A nanobody against a Klausavirus RusA-like resolvase

The target is a RusA-like resolvase from Klausavirus, possibly a single domain of the protein.

Target sequence: MMLHNPPLIIVAHVPMVDALNANKGGHWGSTSPKVKVLREQGGWLMREKHKGRNVYFERCHINVRVLFPNKDRNRDTMNYYPTSKAHVDGFIDAKLAANDHEGIVIGPHLWPTRELSGIPRIAKFIYTIHHLDSTYE

Starting nanobody: QVQLVESGGGLVQAGGSLRLSCAASGSISSISVFGWYRQAPGKQRDFLAVINSDGNTDYADSVKGRFTISRDNAKNTAYLQMNSLKVEDTAVYYCAALSRSSFSILYWGQGTQVTVSS

This is the structural model for those sequences.
Amino acid sequence: MMLHNPPLIIVAHVPMVDALNANKGGHWGSTSPKVKVLREQGGWLMREKHKGRNVYFERCHINVRVLFPNKDRNRDTMNYYPTSKAHVDGFIDAKLAANDHEGIVIGPHLWPTRELSGIPRIAKFIYTIHHLDSTYE
Amino acid sequence: QVQLVESGGGLVQAGGSLRLSCAASGSISSISVFGWYRQAPGKQRDFLAVINSDGNTDYADSVKGRFTISRDNAKNTAYLQMNSLKVEDTAVYYCAALSRSSFSILYWGQGTQVTVSS
Repeated sequence: MMLHNPPLIIVAHVPMVDALNANKGGHWGSTSPKVKVLREQGGWLMREKHKGRNVYFERCHINVRVLFPNKDRNRDTMNYYPTSKAHVDGFIDAKLAANDHEGIVIGPHLWPTRELSGIPRIAKFIYTIHHLDSTYE
Repeated sequence: QVQLVESGGGLVQAGGSLRLSCAASGSISSISVFGWYRQAPGKQRDFLAVINSDGNTDYADSVKGRFTISRDNAKNTAYLQMNSLKVEDTAVYYCAALSRSSFSILYWGQGTQVTVSS
């Protein structure tokens, strides 16, 4: 049976109270309490994937879909990039890849969706992590 | 993996108070986030309150000022203090939790009935 490099899927539940939103003000630096919490979440999510096997990527591309708990015309998916970036930093802390250099980890790139989380006041951040170093796919 | 057991529900007169508890147990060391939800017959599950590991909270507008979420980290237990209860608060109350080690899974309790009589 032929092996292939399927993408790695990571699902994170994020209460809206914990989500970072670029339009709501506050500090987005690495020392922010919210950033530290989200980065720790990312680390634990990645460590769970390693329990079954090593999932290390030489290079990767990360897409993320944000499933909000409700429709809100004033909500822009791109404003939640800081939440997803903190998670990805956590993935790297837990050995997704060697570092977060742009040639090694590309993204996260956020994609809007009409799909909802189905859980009031809790969003889902669904990460799809693709291998990039396959020359022949 | 994680079990959540709610307690403290029951019958109470309007204007009264109840305190619900949600004890987490199983193969986890700690709970990162607790939440309380409720569901009346024929309705969707409604959000009530959430508390994270730092003690930050959020509430539904319909219960602000009447309900208070709290937690005891040593016991892996969350509480919902419900004051000034109204007949419309009658529902099954559910605890939800996210563990520190597995944010990919949202755990739910089996629910506890709260009935407010006039």

The target's site combines strand residues (Val11, His13, Pro15, Ile122), helical residues (including Val17, Asp18, Glu40, Gln41, Trp44, Leu45 and Glu48) and a loop bearing Ile119, Pro120 and Arg121. Numbering runs sequentially along each chain, not by an antibody scheme, and every change is to the binder. All structures and outcomes here are computed predictions, not laboratory measurements.

1. With phenylalanine in place of Val33 and leucine in place of Phe103, the variant outperforms the starting design in silico. In CDR1, the larger ring keeps valine's contact with the target's Pro15 and also reaches Ile122, plausibly covering more nonpolar surface. In CDR3, leucine preserves the backbone hydrogen bonds to the target's His13 and the contacts with Gln41 and Leu45. Neither change can be credited alone, and both carry forward.

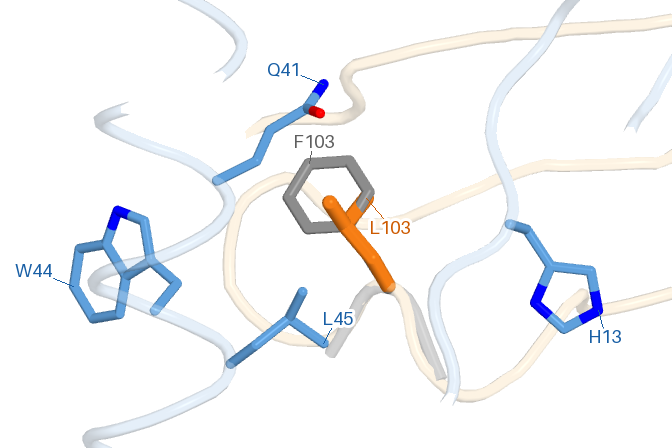
Leucine in place of Phe103 near the target's His13, Gln41, Trp44 and Leu45, with the old side chain gray, the new one orange and target residues blue. These views use one predicted model apiece and draw its polar contacts as dashes; some don't hold up in repeat predictions, and the text doesn't count them.

2. Leucine in place of Phe33, with arginine in place of Ile105, is far inferior by the score to the best design so far. No reliable binding arrangement emerges. Leucine may bridge the target's Pro15 and Ile122 less well, or arginine may be unwelcome where CDR3's isoleucine only grazed His13.

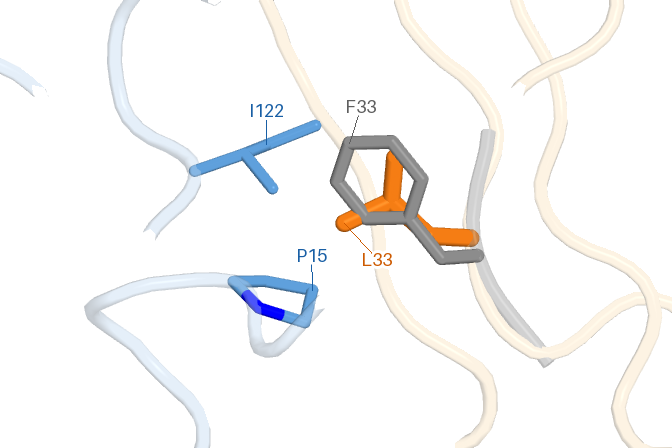
Leucine in place of Phe33, beside the target's Pro15 and Ile122.

3. Glutamate in place of Asp58 and leucine in place of Arg100 give a variant that underperforms in silico. The longer acid in CDR2 retains the salt bridge to the target's Arg121. In CDR3, leucine rests against the target's Glu40, Gln41 and Trp44 but cannot reproduce arginine's salt bridge to Glu40. The binder's Ser102 also loses its hydrogen bond to Glu48, so the new packing may not repay the lost polar interactions.

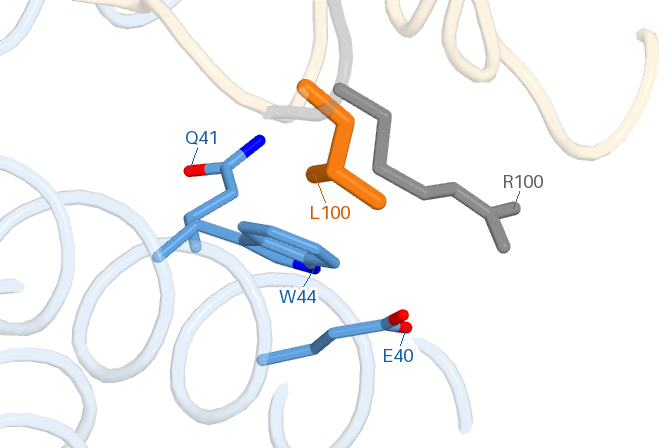
Leucine in place of Arg100, with the target's Glu40, Gln41 and Trp44.

4. Isoleucine in place of Phe33, together with phenylalanine in place of Leu103, underperforms by a wide margin in silico. The model cannot dock it convincingly. Yet it differs from the starting design, which does dock, only by having isoleucine rather than valine at 33. Phenylalanine at 103 is therefore not disqualifying by itself, and the contacts do not explain why one extra carbon matters so much.

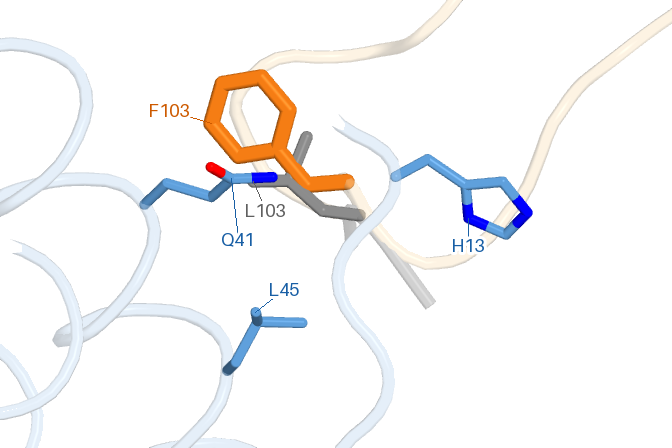
Phenylalanine in place of Leu103, near the target's His13, Gln41 and Leu45.

5. Next come asparagine in place of Ser102 and histidine in place of Leu106, and the result is far inferior by the score. Its position on the target is unresolved. Serine had hydrogen-bonded to the target's Glu48, while leucine lay against His13, Ile119 and Ile122. A polar imidazole may suit those isoleucines poorly, though asparagine could also disturb the CDR3 loop.

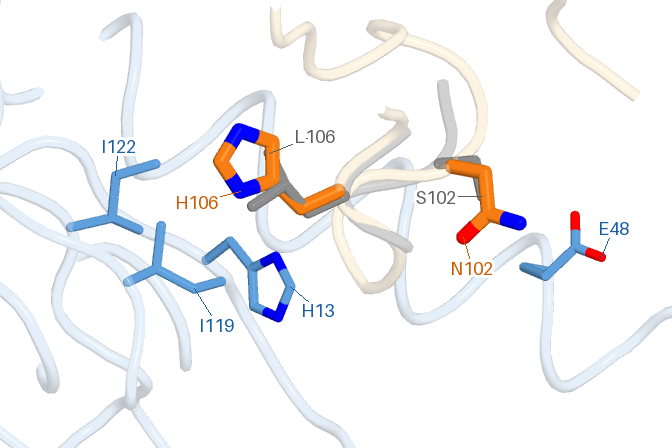
Histidine in place of Leu106 and asparagine in place of Ser102, with the target's His13, Glu48, Ile119 and Ile122.

6. A variant with lysine in place of Asn52 and arginine in place of Asp54 greatly underperforms in silico. It yields no trustworthy complex. In CDR2, asparagine had hydrogen-bonded to the target's Asp18, and aspartate just brushed Val37. Positive charge might seem attractive near Asp18, but two long side chains may fit this edge poorly.

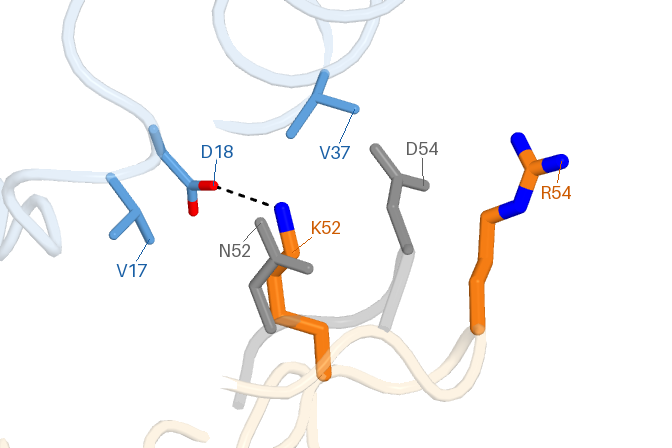
Lysine in place of Asn52 and arginine in place of Asp54, near the target's Val17, Asp18 and Val37.

7. Arginine in place of Asn52, paired with tryptophan in place of Thr57, is inferior by the score. Arginine does turn the hydrogen bond with the target's Asp18 into a salt bridge. Tryptophan, also in CDR2, finds no lasting contact where threonine skimmed Val17. An exposed salt bridge may gain little because its charges must shed water, or the unused ring may be the liability.

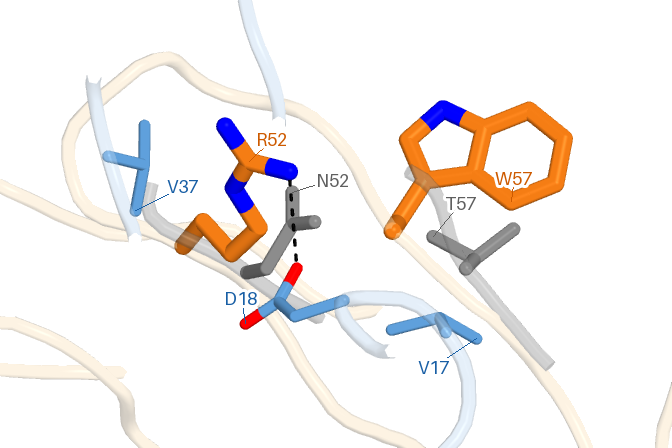
Arginine in place of Asn52 and tryptophan in place of Thr57, near the target's Val17, Asp18 and Val37.

8. With valine in place of Leu103 and leucine in place of Ser104, the design is far inferior by the score. No dependable docking remains. Valine is shorter and branches beside the backbone, which could weaken contact with the target's Gln41 and Leu45 or disturb pairing with His13. Leucine at 104 also lacks the hydroxyl of the serine that hydrogen-bonded to Glu48.

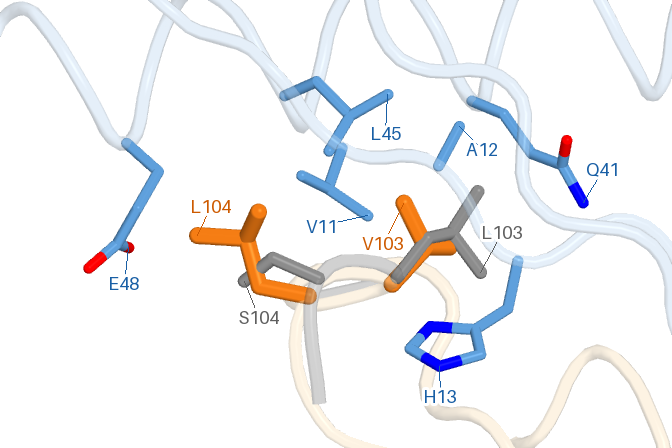
Valine in place of Leu103 and leucine in place of Ser104, with the target's Val11, Ala12, His13, Gln41, Leu45 and Glu48.

9. Tryptophan in place of Asp58 and methionine in place of Leu103 together underperform heavily in silico. The binder's placement becomes uncertain. Methionine is a fairly conservative replacement beside the target's Leu45, whereas tryptophan adds bulk and removes the charge that paired with Arg121. That makes tryptophan the likelier cause, although the pair cannot establish it.

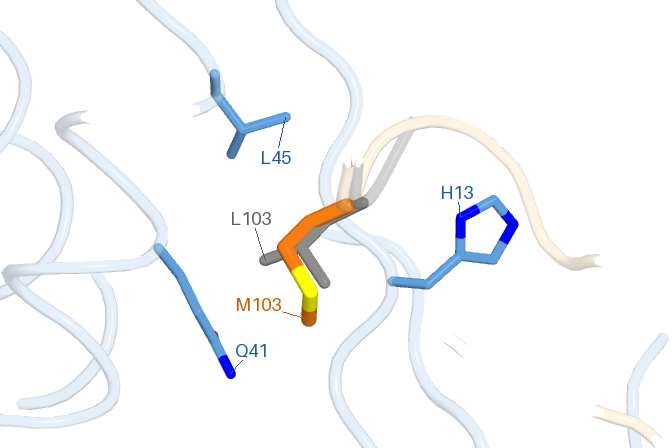
Methionine in place of Leu103, beside the target's His13, Gln41 and Leu45.

10. Glycine in place of Phe33, with alanine in place of Ser99, proves far inferior by the score. The prediction settles on no credible complex. Serine, in CDR3, had no persistent target contact, so suspicion falls on glycine, which leaves no side chain to cover the target's Pro15 and Ile122.

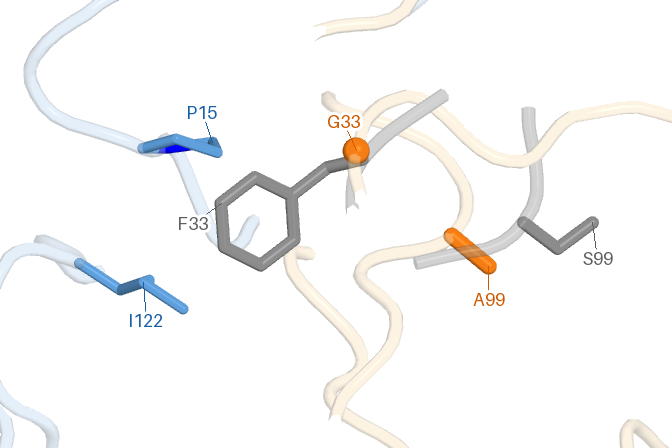
Glycine in place of Phe33 and alanine in place of Ser99, overlaid on the earlier design's pose near the target's Pro15 and Ile122.

11. Given aspartate in place of Arg100 and phenylalanine in place of Leu106, the binder underperforms in silico. Phenylalanine meets the same target residues as leucine: His13, Ile119 and Ile122. Aspartate loses the salt bridge to Glu40 and only grazes Gln41 and Trp44. Placing an acid near an acidic target residue is a plausible penalty, consistent with the setback when arginine was removed in variant 3.

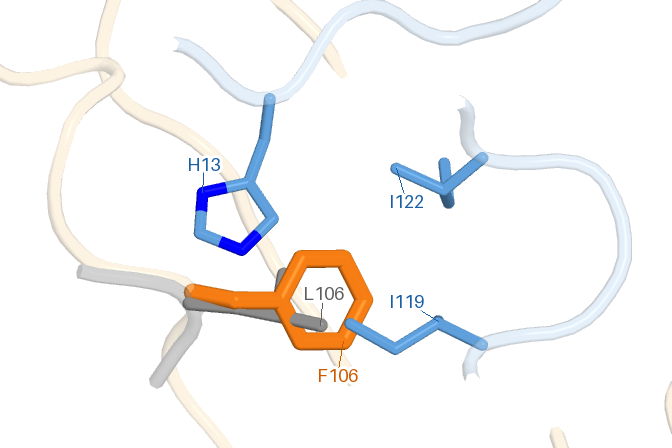
Phenylalanine in place of Leu106, against the target's His13, Ile119 and Ile122.

12. Serine in place of Leu98 and alanine in place of Ser99 make a variant that is superior by the score. In CDR3, serine gives up leucine's packing against the target's His13 and Pro15, only brushing His13, and alanine makes no lasting contact. Elsewhere, the binder's Phe33 gains His13, Val50 gains Pro15 and Asp54 settles against Val37. Meanwhile, Ser101 leaves Trp44, Ser102 loses its hydrogen bond to Glu48, and Leu103 loses its backbone pairing with His13. A smaller residue at 98 may let the interface reseat. Both changes carry forward.

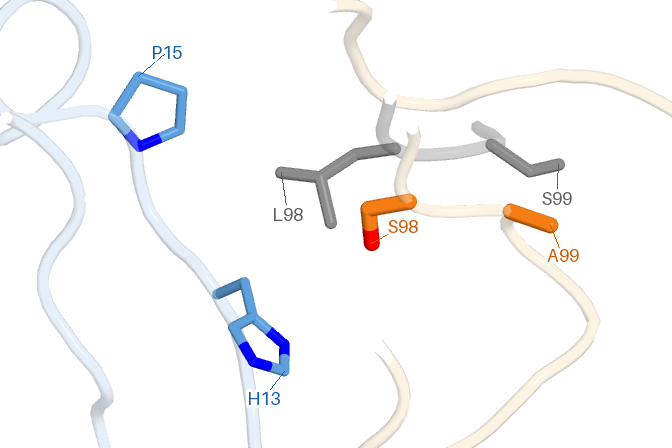
Serine in place of Leu98 and alanine in place of Ser99, near the target's His13 and Pro15.

13. Against this new best design so far, methionine in place of Phe33 with tryptophan in place of Asp58 is far inferior by the score. It cannot be positioned with confidence. The ring had spanned the target's His13, Pro15 and Ile122, while aspartate touched Val17 and paired with Arg121. Losing either anchor could be responsible.

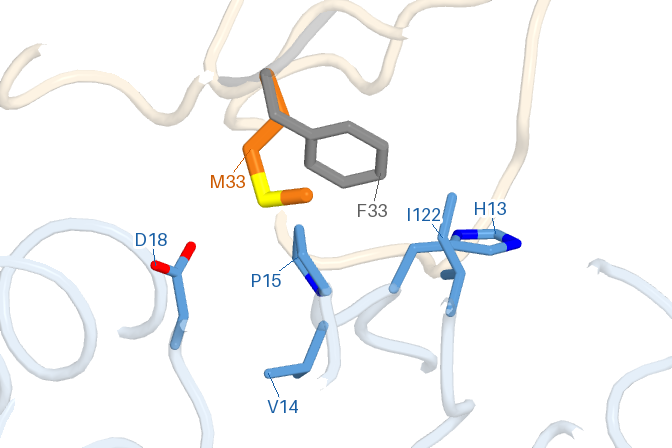
Methionine in place of Phe33, overlaid on the earlier design's pose with the target's His13, Val14, Pro15, Asp18 and Ile122.

14. Combining leucine in place of Phe33 with phenylalanine in place of Leu103 yields a design that underperforms sharply in silico. Again no convincing complex forms. Leu103 had contacted the target's Leu45, as phenylalanine did at the start. Every variant that replaces Phe33 has fared badly, suggesting that its broad ring matters, though each carried a second change.

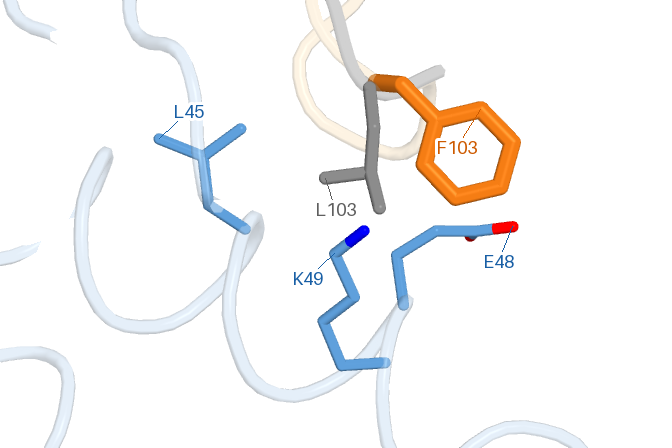
Phenylalanine in place of Leu103, near the target's Leu45, Glu48 and Lys49.

15. With asparagine in place of Ser32 and glycine in place of Asp54, the variant outperforms the best design so far in silico. Asparagine in CDR1 only skims the target's Gln41, as serine did. Glycine gives up the contact with Val37, while the binder's framework Trp108 gains one with Ile119. Glycine may ease the CDR2 turn, but the local contacts do not explain the gain. Both changes are kept.

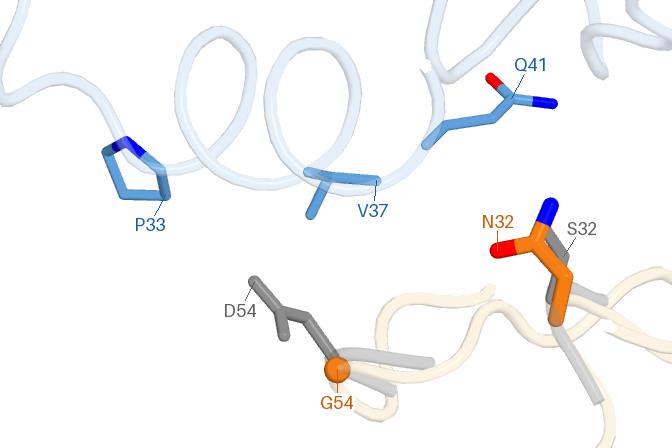
Glycine in place of Asp54 and asparagine in place of Ser32, with the target's Pro33, Val37 and Gln41.

Variant 15 is the best design overall, carrying Asn32, Phe33, Gly54, Ser98, Ala99 and Leu103. It is far superior to the start by the score, although its predicted interface is only moderately confident.

Final nanobody: QVQLVESGGGLVQAGGSLRLSCAASGSISSINFFGWYRQAPGKQRDFLAVINSGGNTDYADSVKGRFTISRDNAKNTAYLQMNSLKVEDTAVYYCAASARSSLSILYWGQGTQVTVSS

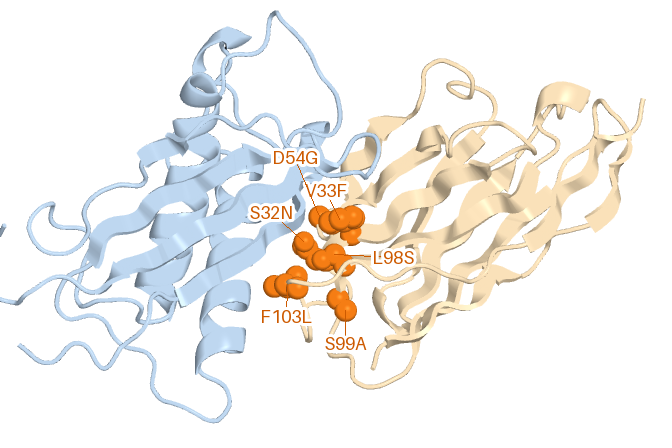
The final complex, with the target pale blue, the binder pale orange and side chains that differ from the start as orange spheres.

What does this target want from a binder? The predictions favor nonpolar cover for its strands and adjoining loop. Phenylalanine at binder position 33 spans the target's His13, Pro15 and Ile122, helped by Val50 on Pro15, Leu106 on His13 and Ile119, and Trp108 on Ile119. The framework's Tyr37 hydrogen-bonds to the backbone of Pro120, and Phe47 lies against Arg121.

Around this core, they favor the binder's Asp58 pairing with Arg121 and Asn52 hydrogen-bonding to Asp18. Against the target's helix, they favor Arg100, which ends up beside Trp44, and Leu103, which contacts Trp44 and Leu45 and hydrogen-bonds through its backbone to Glu48. Small residues suit positions 54, 98 and 99.

The predictions argue against replacing Phe33 or Arg100, adding long basic or bulky aromatic side chains to CDR2, and making position 106 polar. Because the changes came in pairs, these preferences remain inferences.